Study Guide: A Minibinder Against a MIP18 Family-Like Protein

The surface that this binder covers is mostly helical and rich in acidic side chains, with nonpolar spots and a few polar or basic residues among them. It belongs to the target, a MIP18 family-like domain-containing protein from Chloroflexota; the sequence shown may be one domain of it. The binder is an 84-residue minibinder made of three helices. Every verdict on binding below is a model's estimate, and the structures are computed too; nothing here is measured.

Target sequence: MLNEDMVRAALRNVYDPEIGLNIVDLGLVYNIDVVEEGKRVNIDMTLTTPACPAGPMIIDNAQKEVMTLRDVHPELAETKINLVWTPFWNPSLMSEDAKAELGYF
Starting binder sequence: NRRRRVRRLRRKLRELTNLYEYYMSQGPDNENVINYFIRQFRRILREVRRLADDDDDDDEIRRELRDMIREIEDILDILERRRR

In the starting model, helix 1 of the binder sets R4, R5, R8 and R11 near the target's D25, D97, A100 and E101, while E15 pairs with the target's R12. Helix 2 lays V33 and Y36 against the target's L69 and V72, and its R39 and R43 pair with the target's D71 and E65. In each trial, the parent is the best design so far.

Trial 1. Q: Four swaps go into the starting design: R to W at position 4, R to Q at 8, R to H at 11 and Q to L at 40. R4 packs against the target's D97 and A100, R8 forms salt bridges with D25 and E101, R11 does so with D25 and D97, and Q40 hydrogen-bonds to N13. How does the set fare?
A: Predicted binding is reduced, and the parent stays. The model no longer places the binder with confidence, so no new contacts can be read. A likely reason is the loss of positive charge at several positions at once, opposite an acidic surface.

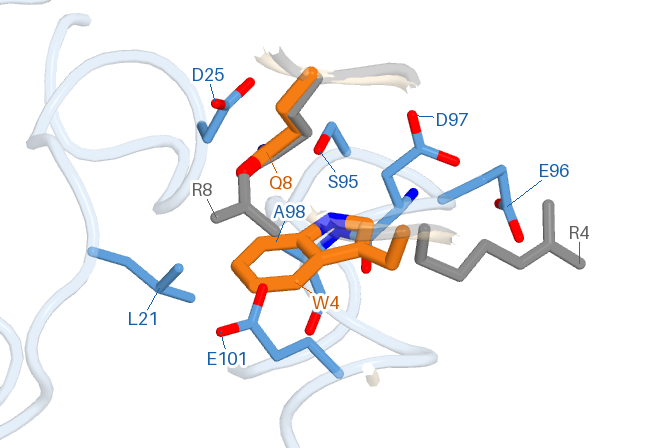
Close-up of R to W at position 4 and R to Q at position 8, laid onto the parent's pose, with old side chains gray, new ones orange and the target's D25, D97 and E101 among the residues in blue. These views use one predicted model apiece and draw its polar contacts as dashes; only those that persist from model to model count as bonds in the text.

Trial 2. Q: On helix 1, L becomes F at position 19, where L19 packs on the target's M6. In the loop after that helix, G becomes Q at position 27, which has no steady contact. What do the two swaps do?
A: The variant is a better predicted binder and becomes the parent. F19 now packs on the target's D5, M6 and A9, and Q27 only grazes V72. E15 also gains packing on A9, while R11 loses its salt bridge with D25. The larger, aromatic F19 probably helps by covering more surface, though the swaps are not tested apart.

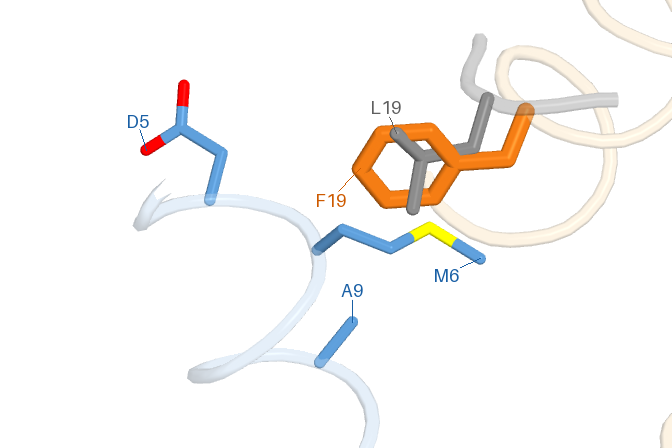
Close-up of L to F at position 19, with the target's D5, M6 and A9.

Trial 3. Q: Four swaps arrive together: R to A at position 4, F to A at 19, V to Y at 33 and R to Q at 43. In the parent, R4 packs on the target's A100, F19 on D5, M6 and A9, and V33 on V72, while R43 packs on N13 and pairs with E65. Does the interface hold?
A: No; the variant ranks far lower, and the parent is kept. The binder has no reliable placement in the model. A19 is much smaller than F19 and would fill less space, which may contribute, but the four effects cannot be separated.

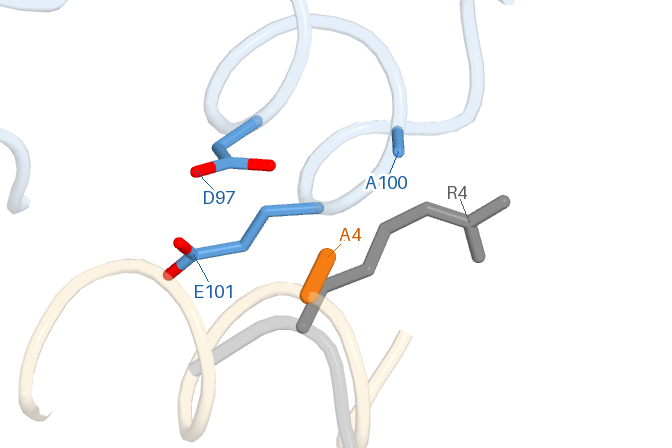
Close-up of R to A at position 4, with the target's D97, A100 and E101.

Trial 4. Q: R becomes D at position 4, where R4 packs on the target's A100, and E becomes K at position 47, where E47 hydrogen-bonds to Y15 from helix 2. What follows from reversing both charges?
A: The modelled interaction gets much weaker, and the parent stands. No trustworthy pose remains to show new contacts. D4 would bring negative charge towards the target's D97 and E101, a plausible source of repulsion; the share due to K47 is unknown.

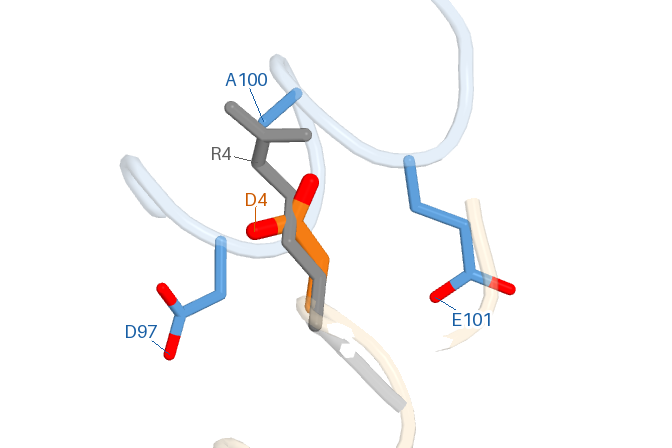
Close-up of R to D at position 4, with the target's D97, A100 and E101.

Trial 5. Q: E becomes V at position 15, and Y becomes W at position 36. E15 packs on the target's A9 and pairs with R12; Y36, on helix 2, packs on M6, T68, L69, D71 and V72. Can a nonpolar residue and a larger aromatic one take over?
A: Predicted binding is essentially unchanged, so the swaps are not carried forward. The binder sits differently, however: W36 packs on the target's P91 and Y104, and V15 just reaches Y104. Because the pose moves, this says little about either position in the original site, and the contacts do not explain the level result.

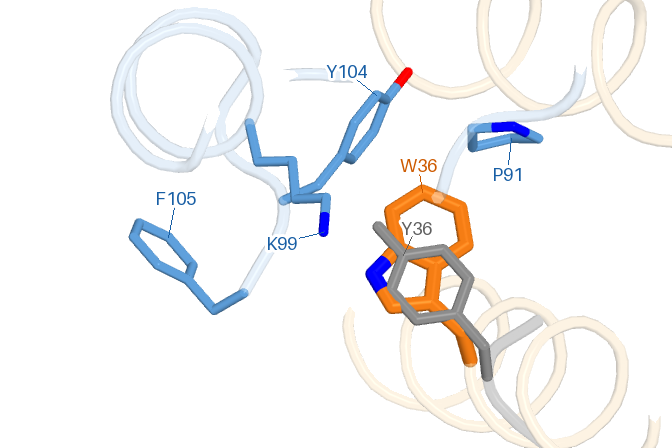
Close-up of Y to W at position 36, with the old binder laid onto the new pose and the target's P91, K99, Y104 and F105.

Trial 6. Q: E becomes A at position 15, and V becomes L at position 33. E15 packs on the target's A9 and pairs with R12, while V33 packs on V72. Are these modest changes in size tolerated?
A: This pair is a far poorer predicted binder, and the parent remains. The model gives no dependable placement. A15 has no charge with which to pair with the target's R12, a likely cost in this pose, but L33 may also matter.

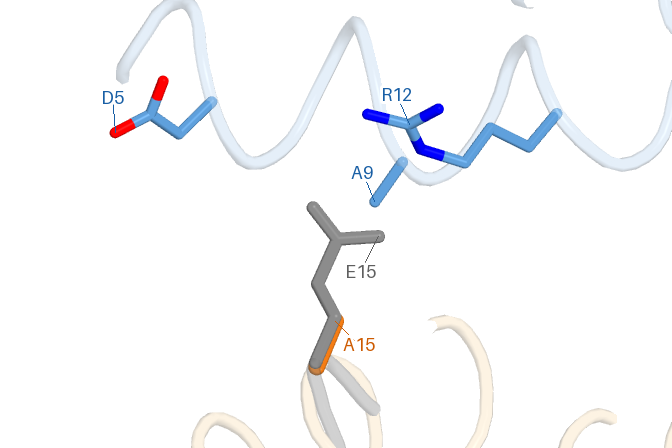
Close-up of E to A at position 15, laid onto the parent's pose, with the target's D5, A9 and R12.

Trial 7. Q: Q becomes V at loop position 27, where Q27 only brushes the target's V72, and R becomes H at position 43, where R43 packs on N13 and pairs with E65. Which way does the prediction move?
A: It drops steeply, and the parent is retained. The modelled position of the binder becomes uncertain. H is smaller than R and mostly uncharged near neutral pH, so it is probably a weaker partner for the target's E65; V27 cannot be ruled out as a contributor.

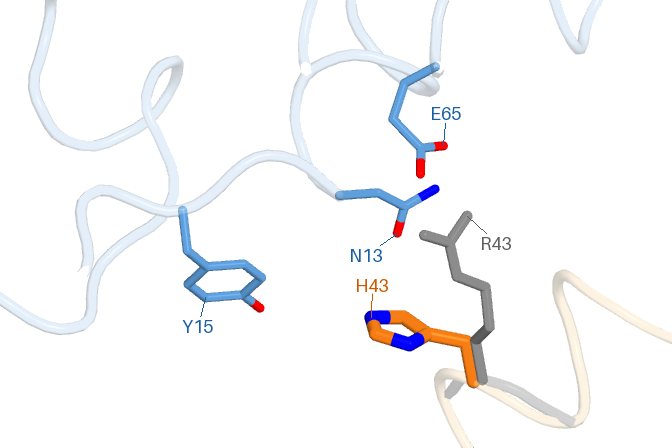
Close-up of R to H at position 43, laid onto the parent's pose, with the target's N13, Y15 and E65.

Trial 8. Q: The swaps are R to E at position 4, K to L at 12, Y to H at 36 and Q to F at 40. R4 packs on the target's A100, K12 and Q40 each hydrogen-bond to N13, and Y36 packs on M6, T68, L69, D71 and V72. What happens when all four change?
A: The variant ranks far lower and is set aside. No pose is credible enough to give contacts. L12 and F40 cannot make side-chain hydrogen bonds to the target's N13, which may be part of the cost, with the other two swaps mixed in.

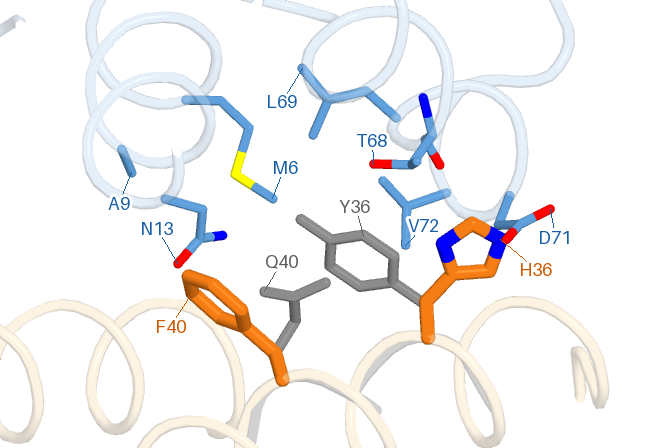
Close-up of Y to H at position 36 and Q to F at position 40, laid onto the parent's pose, with the target's M6, N13, L69 and V72 among the residues drawn.

Trial 9. Q: F becomes V at position 19, and R becomes A at position 43. F19 packs on the target's D5, M6 and A9; R43 packs on N13 and pairs with E65. How much do these two positions matter together?
A: A great deal, by this estimate: predicted binding is sharply reduced, and the parent stays. The binder is no longer placed reliably. A43 lacks the charge to pair with the target's E65, a likely loss, but V19 is smaller too and the pair is not split.

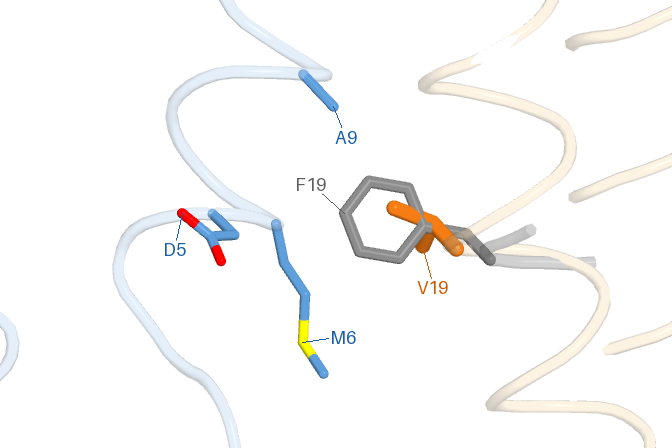
Close-up of F to V at position 19, with the target's D5, M6 and A9.

Trial 10. Q: Four positions change: K to Q at 12, F to V at 19, V to A at 33 and E to R at 47. K12 hydrogen-bonds to the target's N13, F19 packs on D5, M6 and A9, V33 packs on V72, and E47 hydrogen-bonds to Y15. Is the parent surpassed?
A: It is not; the modelled interaction gets far weaker. The placement is too uncertain to read. V19 and A33 are both smaller than the residues they replace, so thinner nonpolar packing is a reasonable suspicion, while Q12 and R47 cannot be judged from this set.

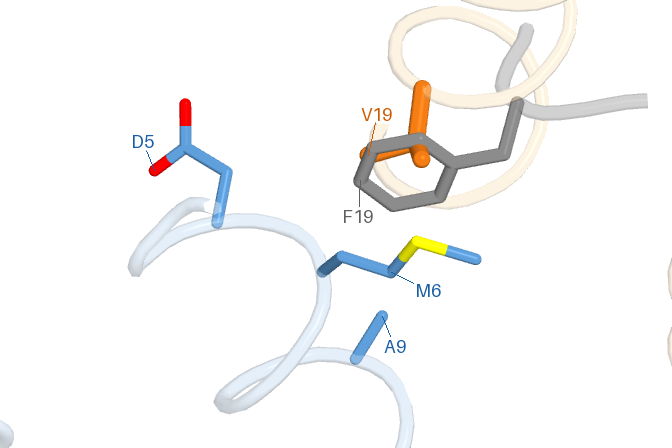
Close-up of F to V at position 19, with the target's D5, M6 and A9.

Trial 11. Q: R becomes K at position 5, where R5 packs on and pairs with the target's E101, and V becomes I at position 33, where V33 packs on V72. Do close relatives serve as well?
A: About equally well: predicted binding is level with the parent, which is kept. K5 still packs on the target's E101, though without a modelled salt bridge, and I33 still packs on V72. R8 loses its salt bridge with D25. Both swaps preserve the basic character of the side chain, positive at 5 and nonpolar at 33, which may be why little changes.

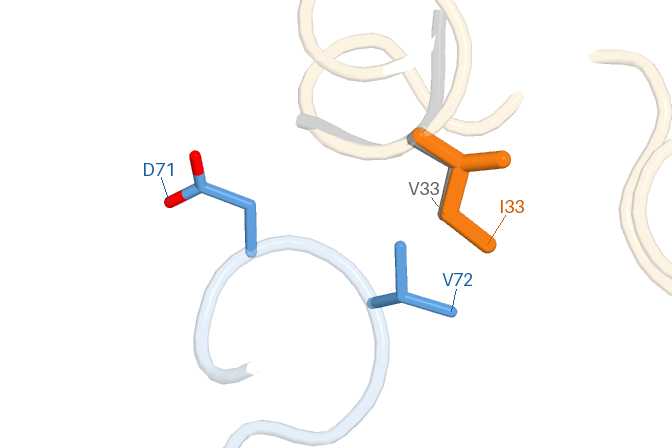
Close-up of V to I at position 33, with the target's D71 and V72.

Trial 12. Q: E becomes N at position 15, where E15 packs on the target's A9 and pairs with R12, and F becomes Y at position 37, where F37 makes only marginal contact with V72. Is N a fair stand-in for E?
A: In this company, the variant is a far poorer predicted binder, and the parent holds. The model finds no placement it can trust. N15 is polar but uncharged, so it cannot form a salt bridge with the target's R12; Y37 may share the blame.

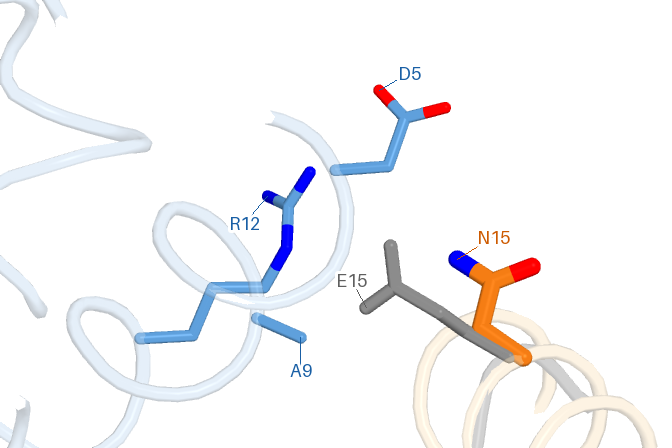
Close-up of E to N at position 15, laid onto the parent's pose, with the target's D5, A9 and R12.

Trial 13. Q: R becomes P at position 4, where R4 packs on the target's A100, and K becomes Q at position 12, where K12 hydrogen-bonds to N13. What comes of removing two positive charges?
A: The variant ranks far higher and becomes the parent. P4 packs on the target's A100 and E101, and Q12 packs on R12. R8 now packs on L21 and D25 but loses its salt bridge with D25, and E15 adds packing on R12. Uncharged Q12 may suit the neighbourhood of the target's positive R12 better than K12, but the contacts do not fully explain so large a gain or divide it between the swaps.

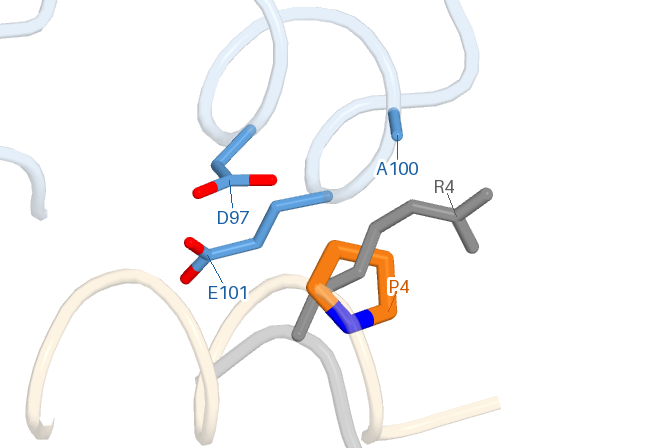
Close-up of R to P at position 4, with the target's D97, A100 and E101.

Trial 14. Q: R becomes Q at position 8, where R8 packs on the target's L21 and D25 and pairs with E101. E becomes D at position 15, where E15 packs on A9 and R12 and pairs with R12. Are shorter polar side chains enough?
A: They are not, as predicted binding falls heavily and the parent stays. Q8 hydrogen-bonds to the target's D25, but D15 hardly reaches R12. R5 trades its salt bridge with E101 for a hydrogen bond to Y15, and E47 loses its own bond to Y15. The shorter D15 probably costs contact with R12, alongside the charge lost at position 8.

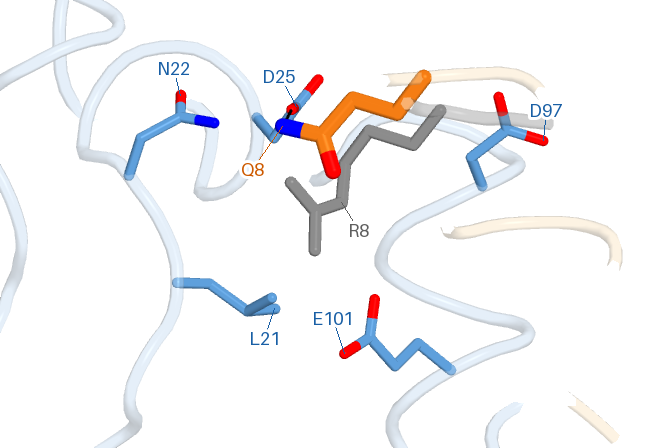
Close-up of R to Q at position 8, with the target's L21, N22, D25, D97 and E101.

Trial 15. Q: E becomes R at position 47, where E47 hydrogen-bonds to the target's Y15, and E becomes D at position 64, on helix 3, which has no steady contact. Does the charge reversal on helix 2 matter?
A: Hardly; the prediction stays about where it was, and so does the parent. R47 keeps the hydrogen bond to the target's Y15 and also packs on it, while D64 touches nothing steadily. The long, polar R47 can plausibly replace E47 because Y15 is uncharged.

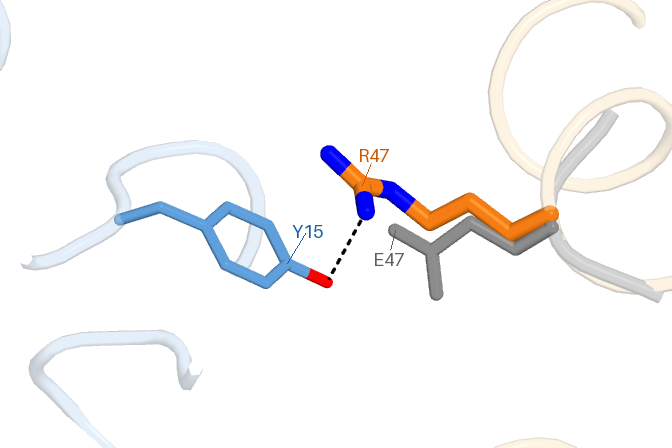
Close-up of E to R at position 47, with the target's Y15.

Trial 16. Q: The swaps are R to W at position 5, R to K at 11, E to D at 15 and R to E at 43. R5 packs on and pairs with the target's E101, R11 pairs with D97, E15 packs on A9 and R12 and pairs with R12, and R43 packs on N13 and pairs with E65. What becomes of these charge pairs?
A: The modelled interaction gets far weaker, and the parent is kept. No firm pose survives. E43 would set negative charge near the target's E65, a likely repulsion, although any of the four swaps could contribute.

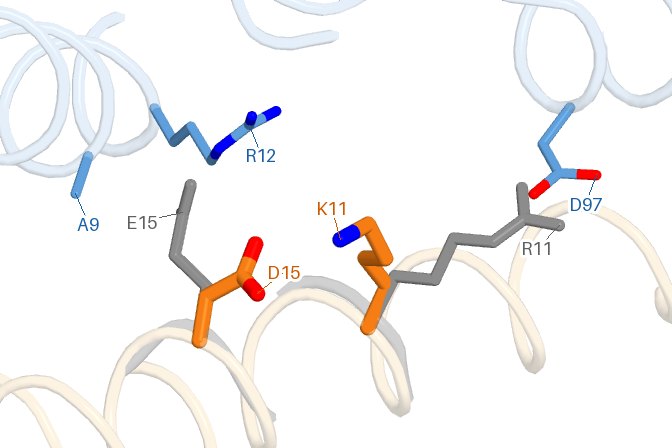
Close-up of E to D at position 15 and R to K at position 11, laid onto the parent's pose, with the target's A9, R12 and D97.

Trial 17. Q: The swaps are R to M at position 8, S to R at 25, E to R at 47 and D to G at 57. R8 packs on the target's L21 and D25 and pairs with E101, and E47 hydrogen-bonds to Y15; S25 and the loop residue D57 have no steady contact. What does this set achieve?
A: It is a better predicted binder and becomes the parent. M8 packs on the target's L21, D25, D97, A98 and E101, and R47 both hydrogen-bonds to and packs on Y15. R25 and G57 touch nothing steadily. R5 gains a hydrogen bond to the backbone of G20 and Q12 one to N13, while E15 loses its packing on A9. Nonpolar M8 may repay the lost charge pair through wider packing, including on L21 and A98, but the gain belongs to the set.

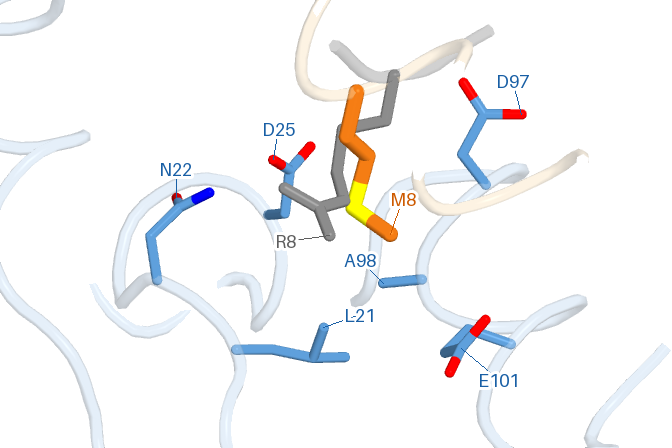
Close-up of R to M at position 8, with the target's L21, N22, D25, D97, A98 and E101.

The overall best is the design from trial 17, predicted to bind far better than the start, with a confidently modelled interface. Whether it binds in reality is unknown.

Final binder sequence: NRRPRVRMLRRQLRELTNFYEYYMRQQPDNENVINYFIRQFRRILRRVRRLADDDDGDDEIRRELRDMIREIEDILDILERRRR

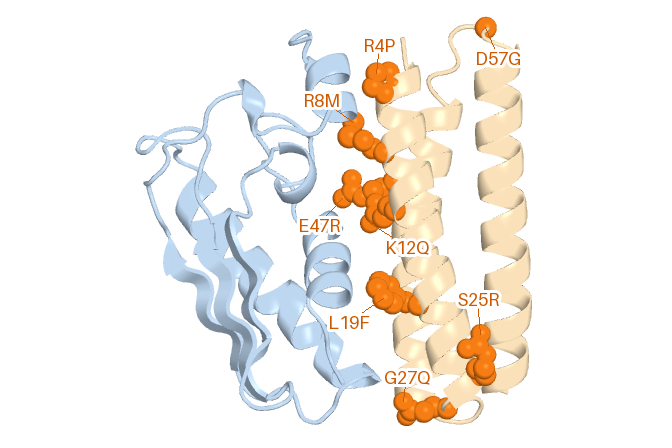
The whole final complex, with the target pale blue, the binder pale orange and the side chains that differ from the start shown as orange spheres.

What does this target want from a binder? The predictions favor a large aromatic at position 19, against the target's D5, M6 and A9; sets with A or V there all rank far lower. They favor R at 43, facing E65, since Q, H, A and E all appear in failing sets, and E at 15, facing R12, where A, N and D do too. V at 15 comes out level only in a different pose. Position 33 accepts V or I against V72, and Y36 is best left in place.

Near the acidic end of the site, R5 and R11 supply positive charge; K at 5 looks tolerable. Yet not every position there needs a charge: P at 4 and M at 8 both belong to improved sets, while Q at 8 does not. Q at 12 appears in both a failing and an improved set, so its worth depends on its company. Position 47 takes E or R beside Y15. R39, facing D71, and Y23, facing M6 and H73, are never varied, so their importance is only inferred from contacts.

What the predictions advise against is acidic residues at 4 or 43, close to the target's own acids, and small side chains at 19. Nearly all these swaps are tried in company, so each lesson is a lean, not a proof.